A binder at this site had to cover exposed hydrophobic and aromatic side chains, mostly on loops, while accommodating the histidines and acidic residues among them. The target was a glycosyltransferase family 92 protein from Lactuca, possibly a single domain of it, and the binder was a 117-residue nanobody. All structures and binding effects here came from computation rather than experiment.

Target sequence: MWHVRLLNTPFNPKVVYDGHPTLFTIKLYHGGEFTKYPDVRYIDGTVNYVDMVDIDEFSVHELDAIMKGFRYGFPPVIYYHFLVPGGDFHFGLRPLGNDQDVANFSQYASEHKVMKVYTECNVRVSGLSILSM

Starting nanobody: QVQLQESGGGLVQAGGSLRLSCKASGILLRFYPTTWYRQAPGKERELVALISTKDIAVTVDSVKGRFTISRDNVQNTVYLEMNNLKPEDTAVYYCNALDNRTFQNYWGQGTQVTVSS

Predicted structure:
């Protein structure tokens, strides 16, 4: 089962997951929004790390469970994207919303061990809840 | 209501061994990812070892091959077996259990490990 990393805790997934080929870490950008073209950036969000994520068990439902732990409300549905390792926001940002998207994501996760995931259309963010973590 | 209590620390010579225990009450550790952290004076707290609810155990590079984390569900206790101890392992060791549903952390008060050269 995945584990939300305590803030300011050093953790090297490539070394720590040696011998565990299906484990990876999500660098989760949440509570923010993408700026508009042409200079797309993710702003006003928070970053957390989620460790011990298993490729064989990962789904959009796992992301929804993580976001509920951060106290985000539904509706509307939270939208997820991942960044292709080495890519930029113009050409490397990919949706993460269905089983095919998860399959595409998992190919990168098995090799890179750290995957960046961005959330948008976040209804509510409790800054105090995030800070007390 | 929830308590984690560490024990097994002490003074040991370099190359020696210790076994730390983290006994829980108020929760069943089989349902909580459990982590050992340590903090030396003047340094940031660092993760040492983690055991998942599925008994997948991982350790950080600095202690790999020397430290082992395990869980005894009957005794409701998580252990840290520390072998071939070095002076740089000197720190207060803390046990942490995380509730994945609420992100609440439970901490023990810590146990001192001192490794003399």
């Amino acid at each position: 089962m995945w584990h939300v990393r305590l803030l300011n805790t050093p953790f090297n997934p490539k070394v720590v997951y040696d011998g565990h080929p299906t484990l990876f870490t999500i660098k989760l950008y949440h509570g923010g929004e993408f700026t508009k073209y042409p200079d797309v950036r993710y702003i006003d969000g928070t970053v957390n790390y989620v460790d011990m994520v298993d490729i064989d068990e990962f789904s959009v439902h796992e992301l929804d469970a993580i976001m509920k732990g951060f106290r985000y409300g539904f509706p509307p549905v939270i939208y997820y994207h991942f960044l292709v390792p080495g890519g930029d926001f113009h050409f490397g940002l990919r949706p993460l919303g269905n089983d095919q998207d998860v399959a595409n994501f998992s190919q990168y996760a098995s090799e890179h061990k750290v995957m960046k995931v961005y959330t948008e259309c976040n209804v509510r963010v409790s800054g105090l809840s995030i800070l007390s973590m | 209501q929830v308590q984690l209590q560490e024990s097994g620390g002490g003074l040991v010579q370099a190359g020696g061994s210790l076994r730390l225990s983290c006994k829980a009450s108020g929760i069943l550790l089989r349902f909580y990812p459990t982590t050992w952290y340590r903090q030396a004076p003047g340094k940031e707290r660092e993760l040492v070892a983690l055991i998942s609810t599925k008994d997948i155990a991982v350790t950080v590079d600095s202690v790999k091959g020397r430290f082992t984390i395990s869980r005894d569900n009957v005794q409701n206790t998580v252990y840290l077996e520390m072998n071939n101890l070095k002076p740089e392992d000197t720190a207060v060791y803390y046990c942490n259990a995380l509730d994945n549903r609420t992100f609440q952390n439970y901490w023990g008060q810590g146990t001192q490990v001192t490794v003399s050269s």

Residues are numbered sequentially along each chain, without an antibody numbering scheme. In the starting model, CDR3 lay against the target's Trp2, His3 and Val4 and the helix bearing Gly69 and Phe70. CDR2 covered target Val16 and Met52, and its Lys54 formed a salt bridge with target Glu57. Framework residues also met target Leu6, Phe11, Val15 and Asp18. Each candidate was made from, and compared with, the best design so far, called the baseline.

## Candidate 1: positions 59 and 100

Threonine 59 was mutated to methionine and asparagine 100 to phenylalanine. Thr59 in CDR2 grazed target Val16, while Asn100 in CDR3 rested on target Trp2 and hydrogen-bonded to its backbone. Predicted binding was greatly reduced, and the complex could not be modelled reliably. Losing the hydrogen bond may have mattered, but this candidate could not separate the two mutations.

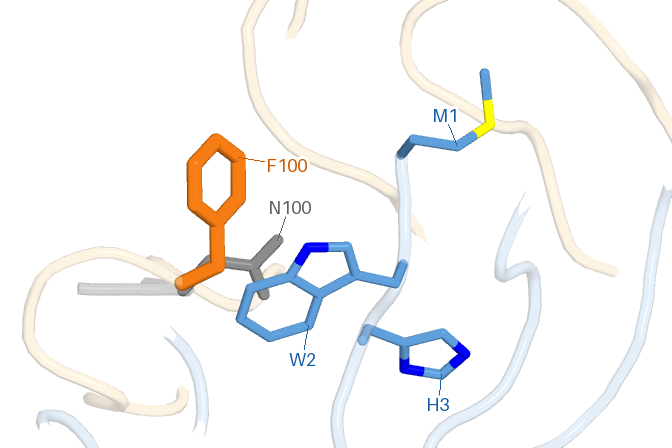
Asparagine 100 (gray) to phenylalanine (orange), with target Met1, Trp2 and His3 (blue). Each close-up shows one of several predicted models, with close polar atoms joined by dashes; the description keeps to bonds found in a majority of the models.

## Candidate 2: position 58

Valine 58, a CDR2 residue lying against target Val16 and Met52, was changed to proline. The candidate was predicted to bind far more weakly and had no dependable placement on the target. Proline restricts the backbone and removes its amide hydrogen, which this version of the nanobody may have accommodated poorly.

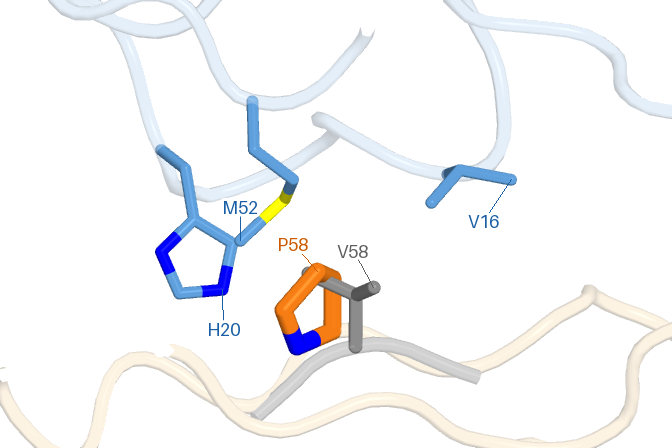
Valine 58 to proline, beside target Val16, His20 and Met52.

## Candidate 3: positions 50 and 101

Leucine 50 to glutamine was paired with arginine 101 to serine. Leu50 in CDR2 contacted target His3 and Met52, whereas Arg101 in CDR3 only brushed target Gly69. Predicted binding fell sharply, leaving no trustworthy model of the interface. A polar amide probably suited the surface around the methionine less well than leucine, although the serine may also have contributed.

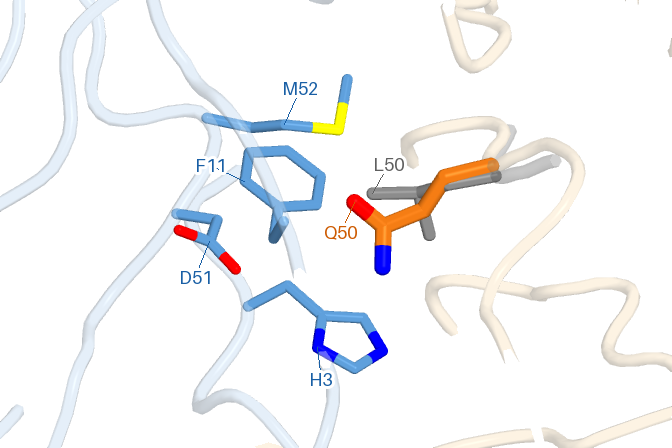
Leucine 50 to glutamine, among target His3, Phe11, Asp51 and Met52.

## Candidate 4: position 56

In CDR2, isoleucine 56, which leaned on target Met52, was mutated to lysine. Predicted binding improved, and this candidate became the baseline. Lys56 formed a salt bridge with target Asp54, hydrogen-bonded to Thr22 and lay along Leu23, while the binder's Phe103 lost contact with target Ile66. Lysine seemed to suit this mixed patch because its carbon chain could cover a leucine while its charged tip reached polar partners.

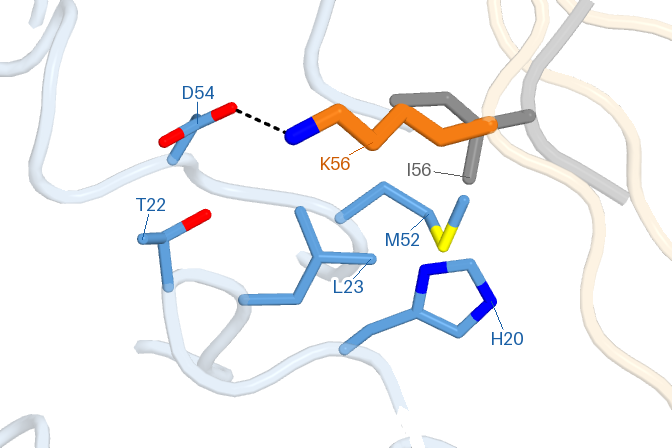
Isoleucine 56 to lysine, with target Thr22, Leu23, Met52 and Asp54.

## Candidate 5: positions 58 and 103

This candidate combined valine 58 to proline with phenylalanine 103 to leucine. Val58 now touched target Val16, His20 and Met52, and Phe103 in CDR3 covered target Trp2, Val4, Gly69 and Phe70. The candidate was predicted to bind more tightly, so both mutations were carried forward.

Pro58 kept valine's partners and added target Leu23, and Leu103 covered the same residues as phenylalanine. Other contacts shifted: binder Leu50 gained target Phe11, for example, and the backbone of binder Ala57 lost a hydrogen bond to target His20. Neither mutation could be credited alone. The contrast with candidate 2 suggested that proline's effect depended on Lys56, Leu103 or both.

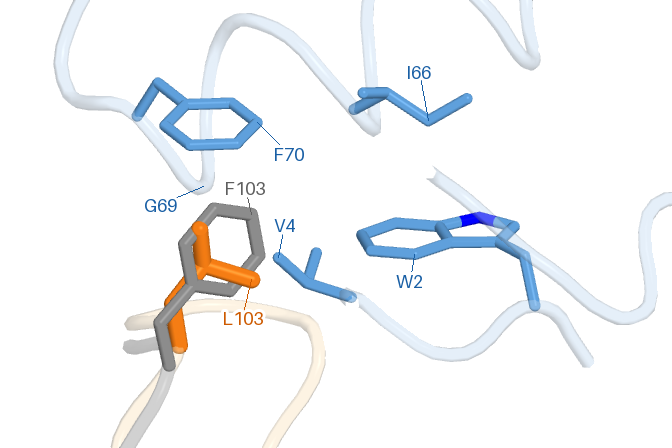
Phenylalanine 103 to leucine, with target Trp2, Val4, Ile66, Gly69 and Phe70.

## Candidate 6: position 33

Proline 33 in CDR1, which sat against target Met1 and His3, was mutated to arginine. This greatly reduced predicted binding, and no reliable bound arrangement emerged. A long, charged side chain may have been hard to fit where the compact ring met the start of the target chain.

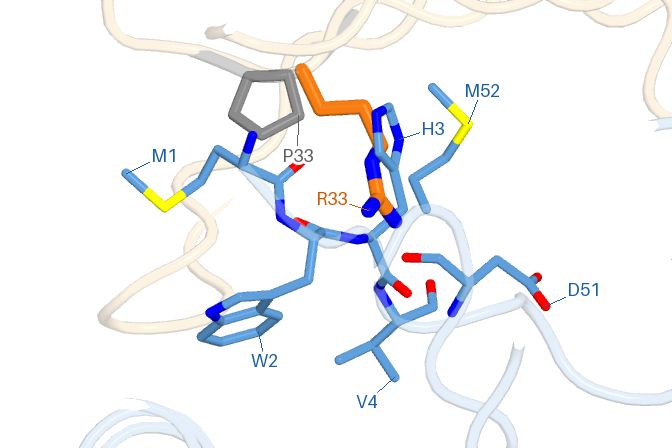
Proline 33 to arginine, laid onto the baseline's pose near target Met1, His3, Asp51 and Met52.

## Candidate 7: positions 33 and 101

Proline 33 was changed to isoleucine and arginine 101 to lysine. The proline contacted target Met1 and His3, and the arginine skimmed target Lys68 and Gly69. Much weaker binding was predicted, with the nanobody's position left uncertain. Since lysine conserved the charge at a marginal contact, the loss of proline's shape or rigidity was the likelier cause, though it was not isolated.

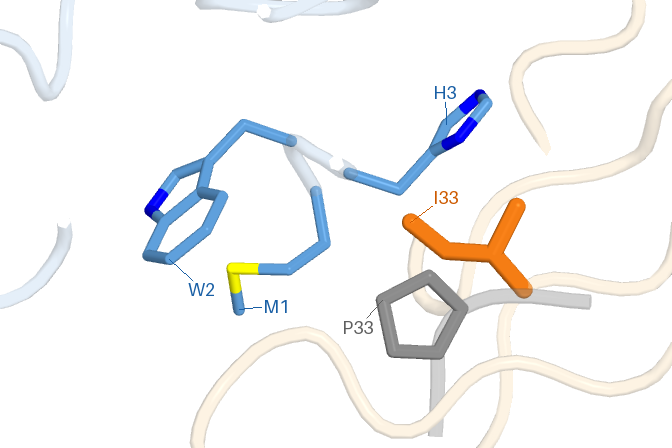
Proline 33 to isoleucine, next to target Met1, Trp2 and His3.

## Candidate 8: position 98

Leucine 98 in CDR3, which rested on target His3, was mutated to phenylalanine. Predicted binding was improved, making this the new baseline. Phe98 spanned target Trp2, His3 and Val4. Its broad, flat ring probably covered this stretch more fully, enough to outweigh the accompanying loss of the hydrogen bond from binder Asn100 to the target's Trp2 backbone.

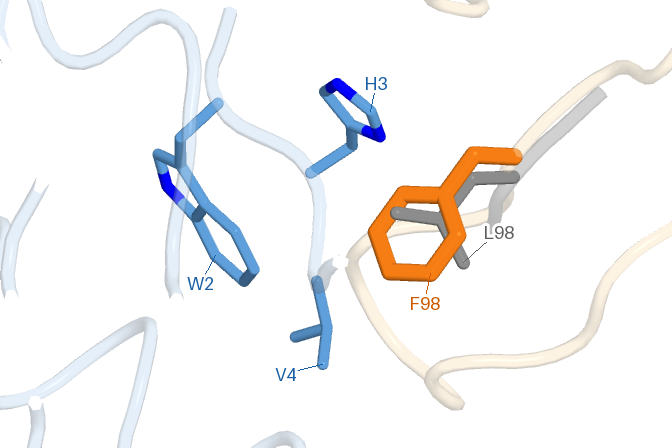
Leucine 98 to phenylalanine, with target Trp2, His3 and Val4.

## Candidate 9: position 101

Arginine 101, in glancing contact with target Gly69, was changed to histidine. Predicted binding was essentially unchanged, and the baseline stayed. His101 touched the glycine just as lightly, suggesting that this side chain contributed little. A new hydrogen bond from binder Thr53 to the backbone of target Met1 brought no evident benefit.

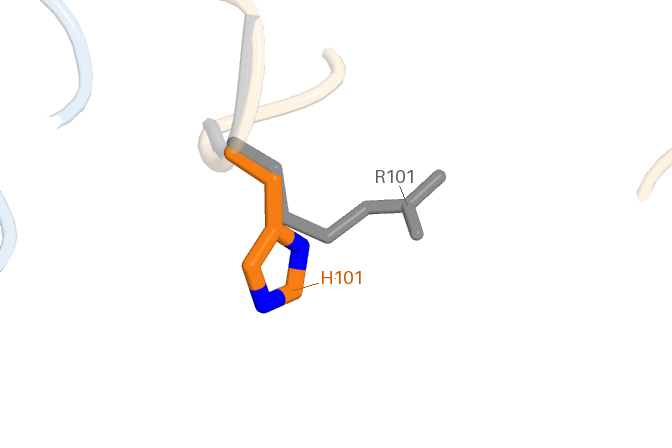
Arginine 101 to histidine, with no target residue near enough to be drawn.

## Candidate 10: position 100

Asparagine 100, now lying against target Met1 and Trp2, was mutated to phenylalanine on its own. The candidate was predicted to bind about as tightly as the baseline and was not kept. Phe100 met the same residues, and binder Thr53 bonded to the target's Met1 backbone. This cast suspicion on the binder's Met59 in candidate 1, although that baseline differed and its Asn100 still had a hydrogen bond to lose.

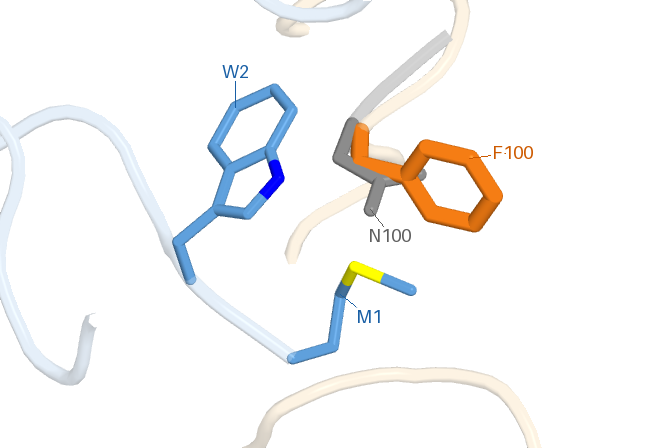
Asparagine 100 to phenylalanine, beside target Met1 and Trp2.

## Candidate 11: position 56

Lysine 56, which engaged target Thr22, Leu23 and Asp54, was changed back to isoleucine. Predicted binding was reduced, so lysine remained. Ile56 touched target His20 and Leu23 but could make neither the salt bridge nor the hydrogen bond. Binder Pro58 also lost target His20 and Leu23, and binder Leu47 lost target Thr9. Lysine therefore appeared to supply polar contacts and perhaps to help seat the nearby proline.

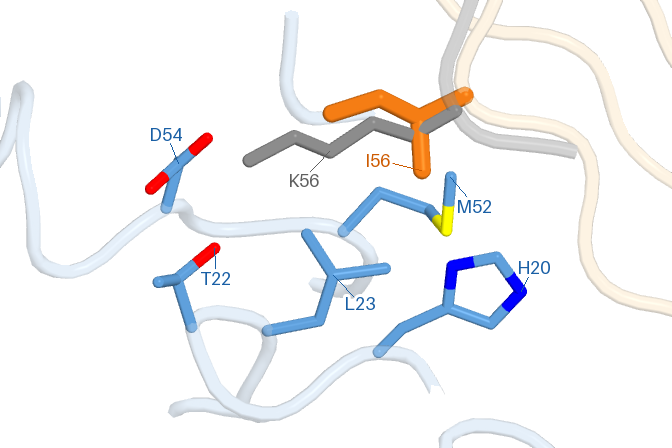
Lysine 56 to isoleucine, among target His20, Thr22, Leu23 and Asp54.

## Candidate 12: position 35

Threonine 35 in CDR1, which only just reached target His3, was mutated to proline. The result was a large reduction in predicted binding. Pro35 made no lasting target contact, binder Leu47 lost target Thr9, and binder Leu50 lost target Phe11. Proline may have distorted the strand supporting these neighbours, which would explain so large an effect from so slight a contact.

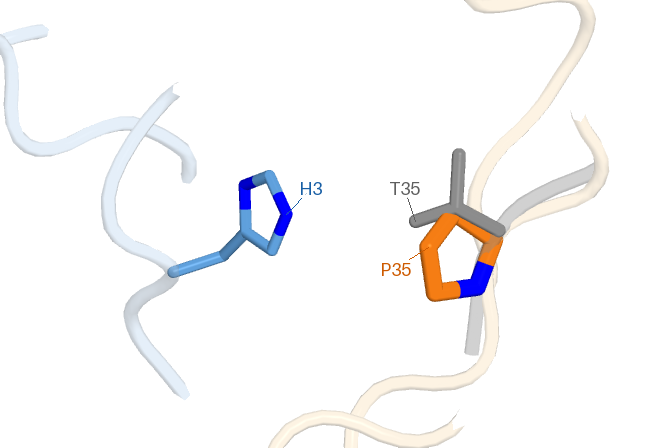
Threonine 35 to proline, near target His3.

## Candidate 13: position 100

Asparagine 100, in contact with target Met1 and Trp2, was changed to threonine. This left predicted binding about the same, and the baseline was retained. Thr100 kept both partners, and the bond between binder Thr53 and the target's Met1 backbone appeared again. A short, branched side chain apparently served as well as the amide.

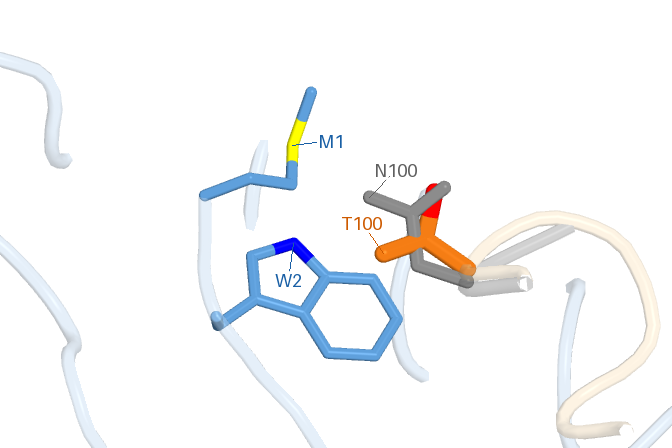
Asparagine 100 to threonine, with target Met1 and Trp2.

## Candidate 14: position 100

The mutation of asparagine 100 to serine placed a smaller residue where the amide had met target Met1 and Trp2. No appreciable change in binding was predicted, so asparagine stayed. Ser100 still reached both residues, implying that these contacts required little bulk.

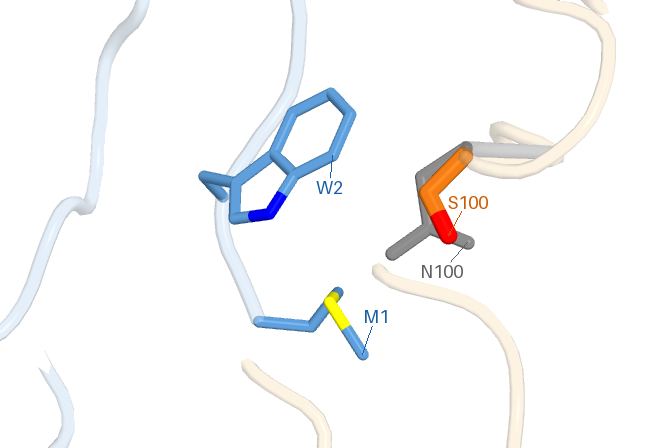
Asparagine 100 to serine, next to target Met1 and Trp2.

## Candidate 15: position 100

Changing asparagine 100 to glycine removed the side chain that lay on target Met1 and Trp2. Predicted binding held level, and the mutation was not adopted. Gly100 made only faint contact with target Met1, Trp2, Ala65 and Gly69, while binder Thr53 bonded to the target's Met1 backbone. In this baseline, a side chain at position 100 seemed dispensable.

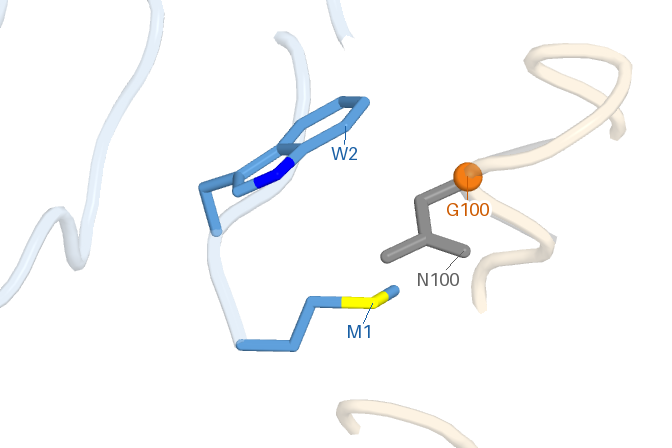
Asparagine 100 to glycine, near target Met1 and Trp2.

## Candidate 16: position 103

Leucine 103, nestled among target Trp2, Val4, Gly69 and Phe70, was mutated to methionine. Predicted binding was effectively unchanged, and leucine was kept. Met103 contacted the same group, so this hydrophobic patch appeared to accept either a branched or a flexible nonpolar chain of similar size.

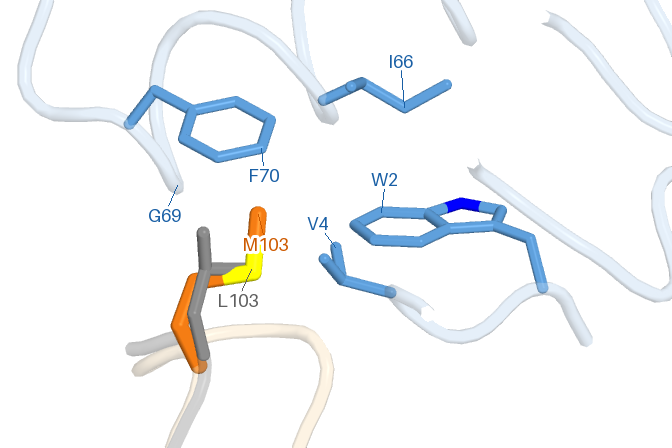
Leucine 103 to methionine, among target Trp2, Val4, Ile66, Gly69 and Phe70.

## Candidate 17: positions 58 and 98

Proline 58 to phenylalanine was combined with phenylalanine 98 to tyrosine. Pro58 was surrounded by target Val16, His20, Leu23 and Met52, and Phe98 lay across target Trp2, His3 and Val4. The candidate was predicted to bind much more weakly, and its interface could not be modelled with confidence. Crowding at position 58 or an unsatisfied hydroxyl at position 98 could each have been responsible.

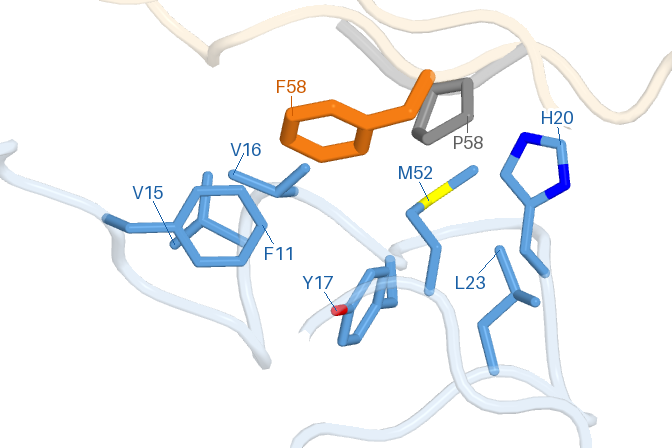
Proline 58 to phenylalanine, laid onto the baseline's pose among target Val16, His20, Leu23 and Met52.

## Candidate 18: positions 57 and 98

Alanine 57 and phenylalanine 98 were both mutated to serine. Ala57 in CDR2 grazed target His20, while Phe98 covered target Trp2, His3 and Val4. Predicted binding dropped steeply, and the baseline stood. Ser57 still grazed the histidine, but Ser98 kept only a light touch on target His3. Binder Pro58 gained target Tyr17, and binder Asn100 regained its bond to the target's Trp2 backbone, without making up the loss. The missing aromatic ring was the likelier cause, though neither mutation was tested alone.

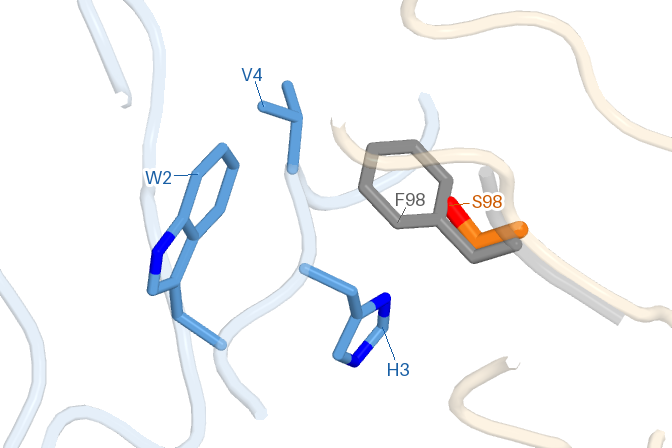
Phenylalanine 98 to serine, beside target Trp2, His3 and Val4.

## The resulting design

The best design was candidate 8, which carried isoleucine 56 to lysine, valine 58 to proline, leucine 98 to phenylalanine and phenylalanine 103 to leucine. It was predicted to bind far more tightly than the starting nanobody, through a confidently modelled interface.

Final sequence: QVQLQESGGGLVQAGGSLRLSCKASGILLRFYPTTWYRQAPGKERELVALISTKDKAPTVDSVKGRFTISRDNVQNTVYLEMNNLKPEDTAVYYCNAFDNRTLQNYWGQGTQVTVSS

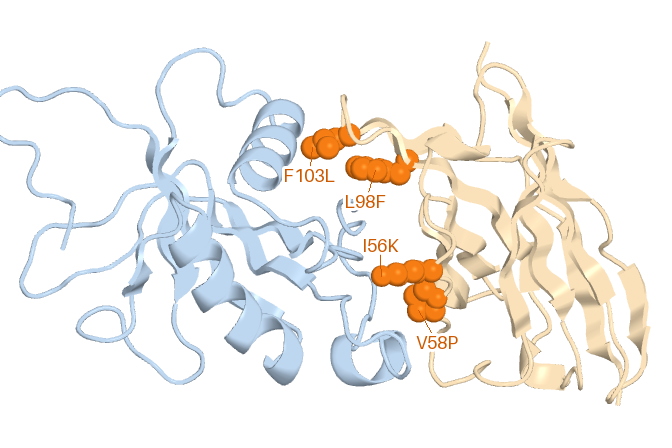
The whole final complex, with the target pale blue, the nanobody pale orange and the mutated side chains as orange spheres.

## What the target wanted from a binder

The predictions favored an aromatic ring at binder position 98 across target Trp2, His3 and Val4, and a lysine at 56 reaching target Thr22, Leu23 and Asp54. Single mutations supported both. The best design also had a compact nonpolar residue at 58, where proline depended on its context, and a medium-sized hydrophobic one at 103, where leucine and methionine were comparable. Its Pro33, Leu50, Lys54 salt bridge and framework contacts from Tyr37, Leu47 and Trp107 supplied much of the remaining interface, although the salt bridge and framework were never varied.

Positions 100 and 101 offered little to gain once Phe98 was present. The predictions disfavored arginine at 33, proline at 35 and isoleucine in place of lysine at 56. Less certainly, because the mutations came in pairs, they also argued against isoleucine at 33, glutamine at 50, a bulky ring at 58, methionine at 59, and serine or tyrosine at 98.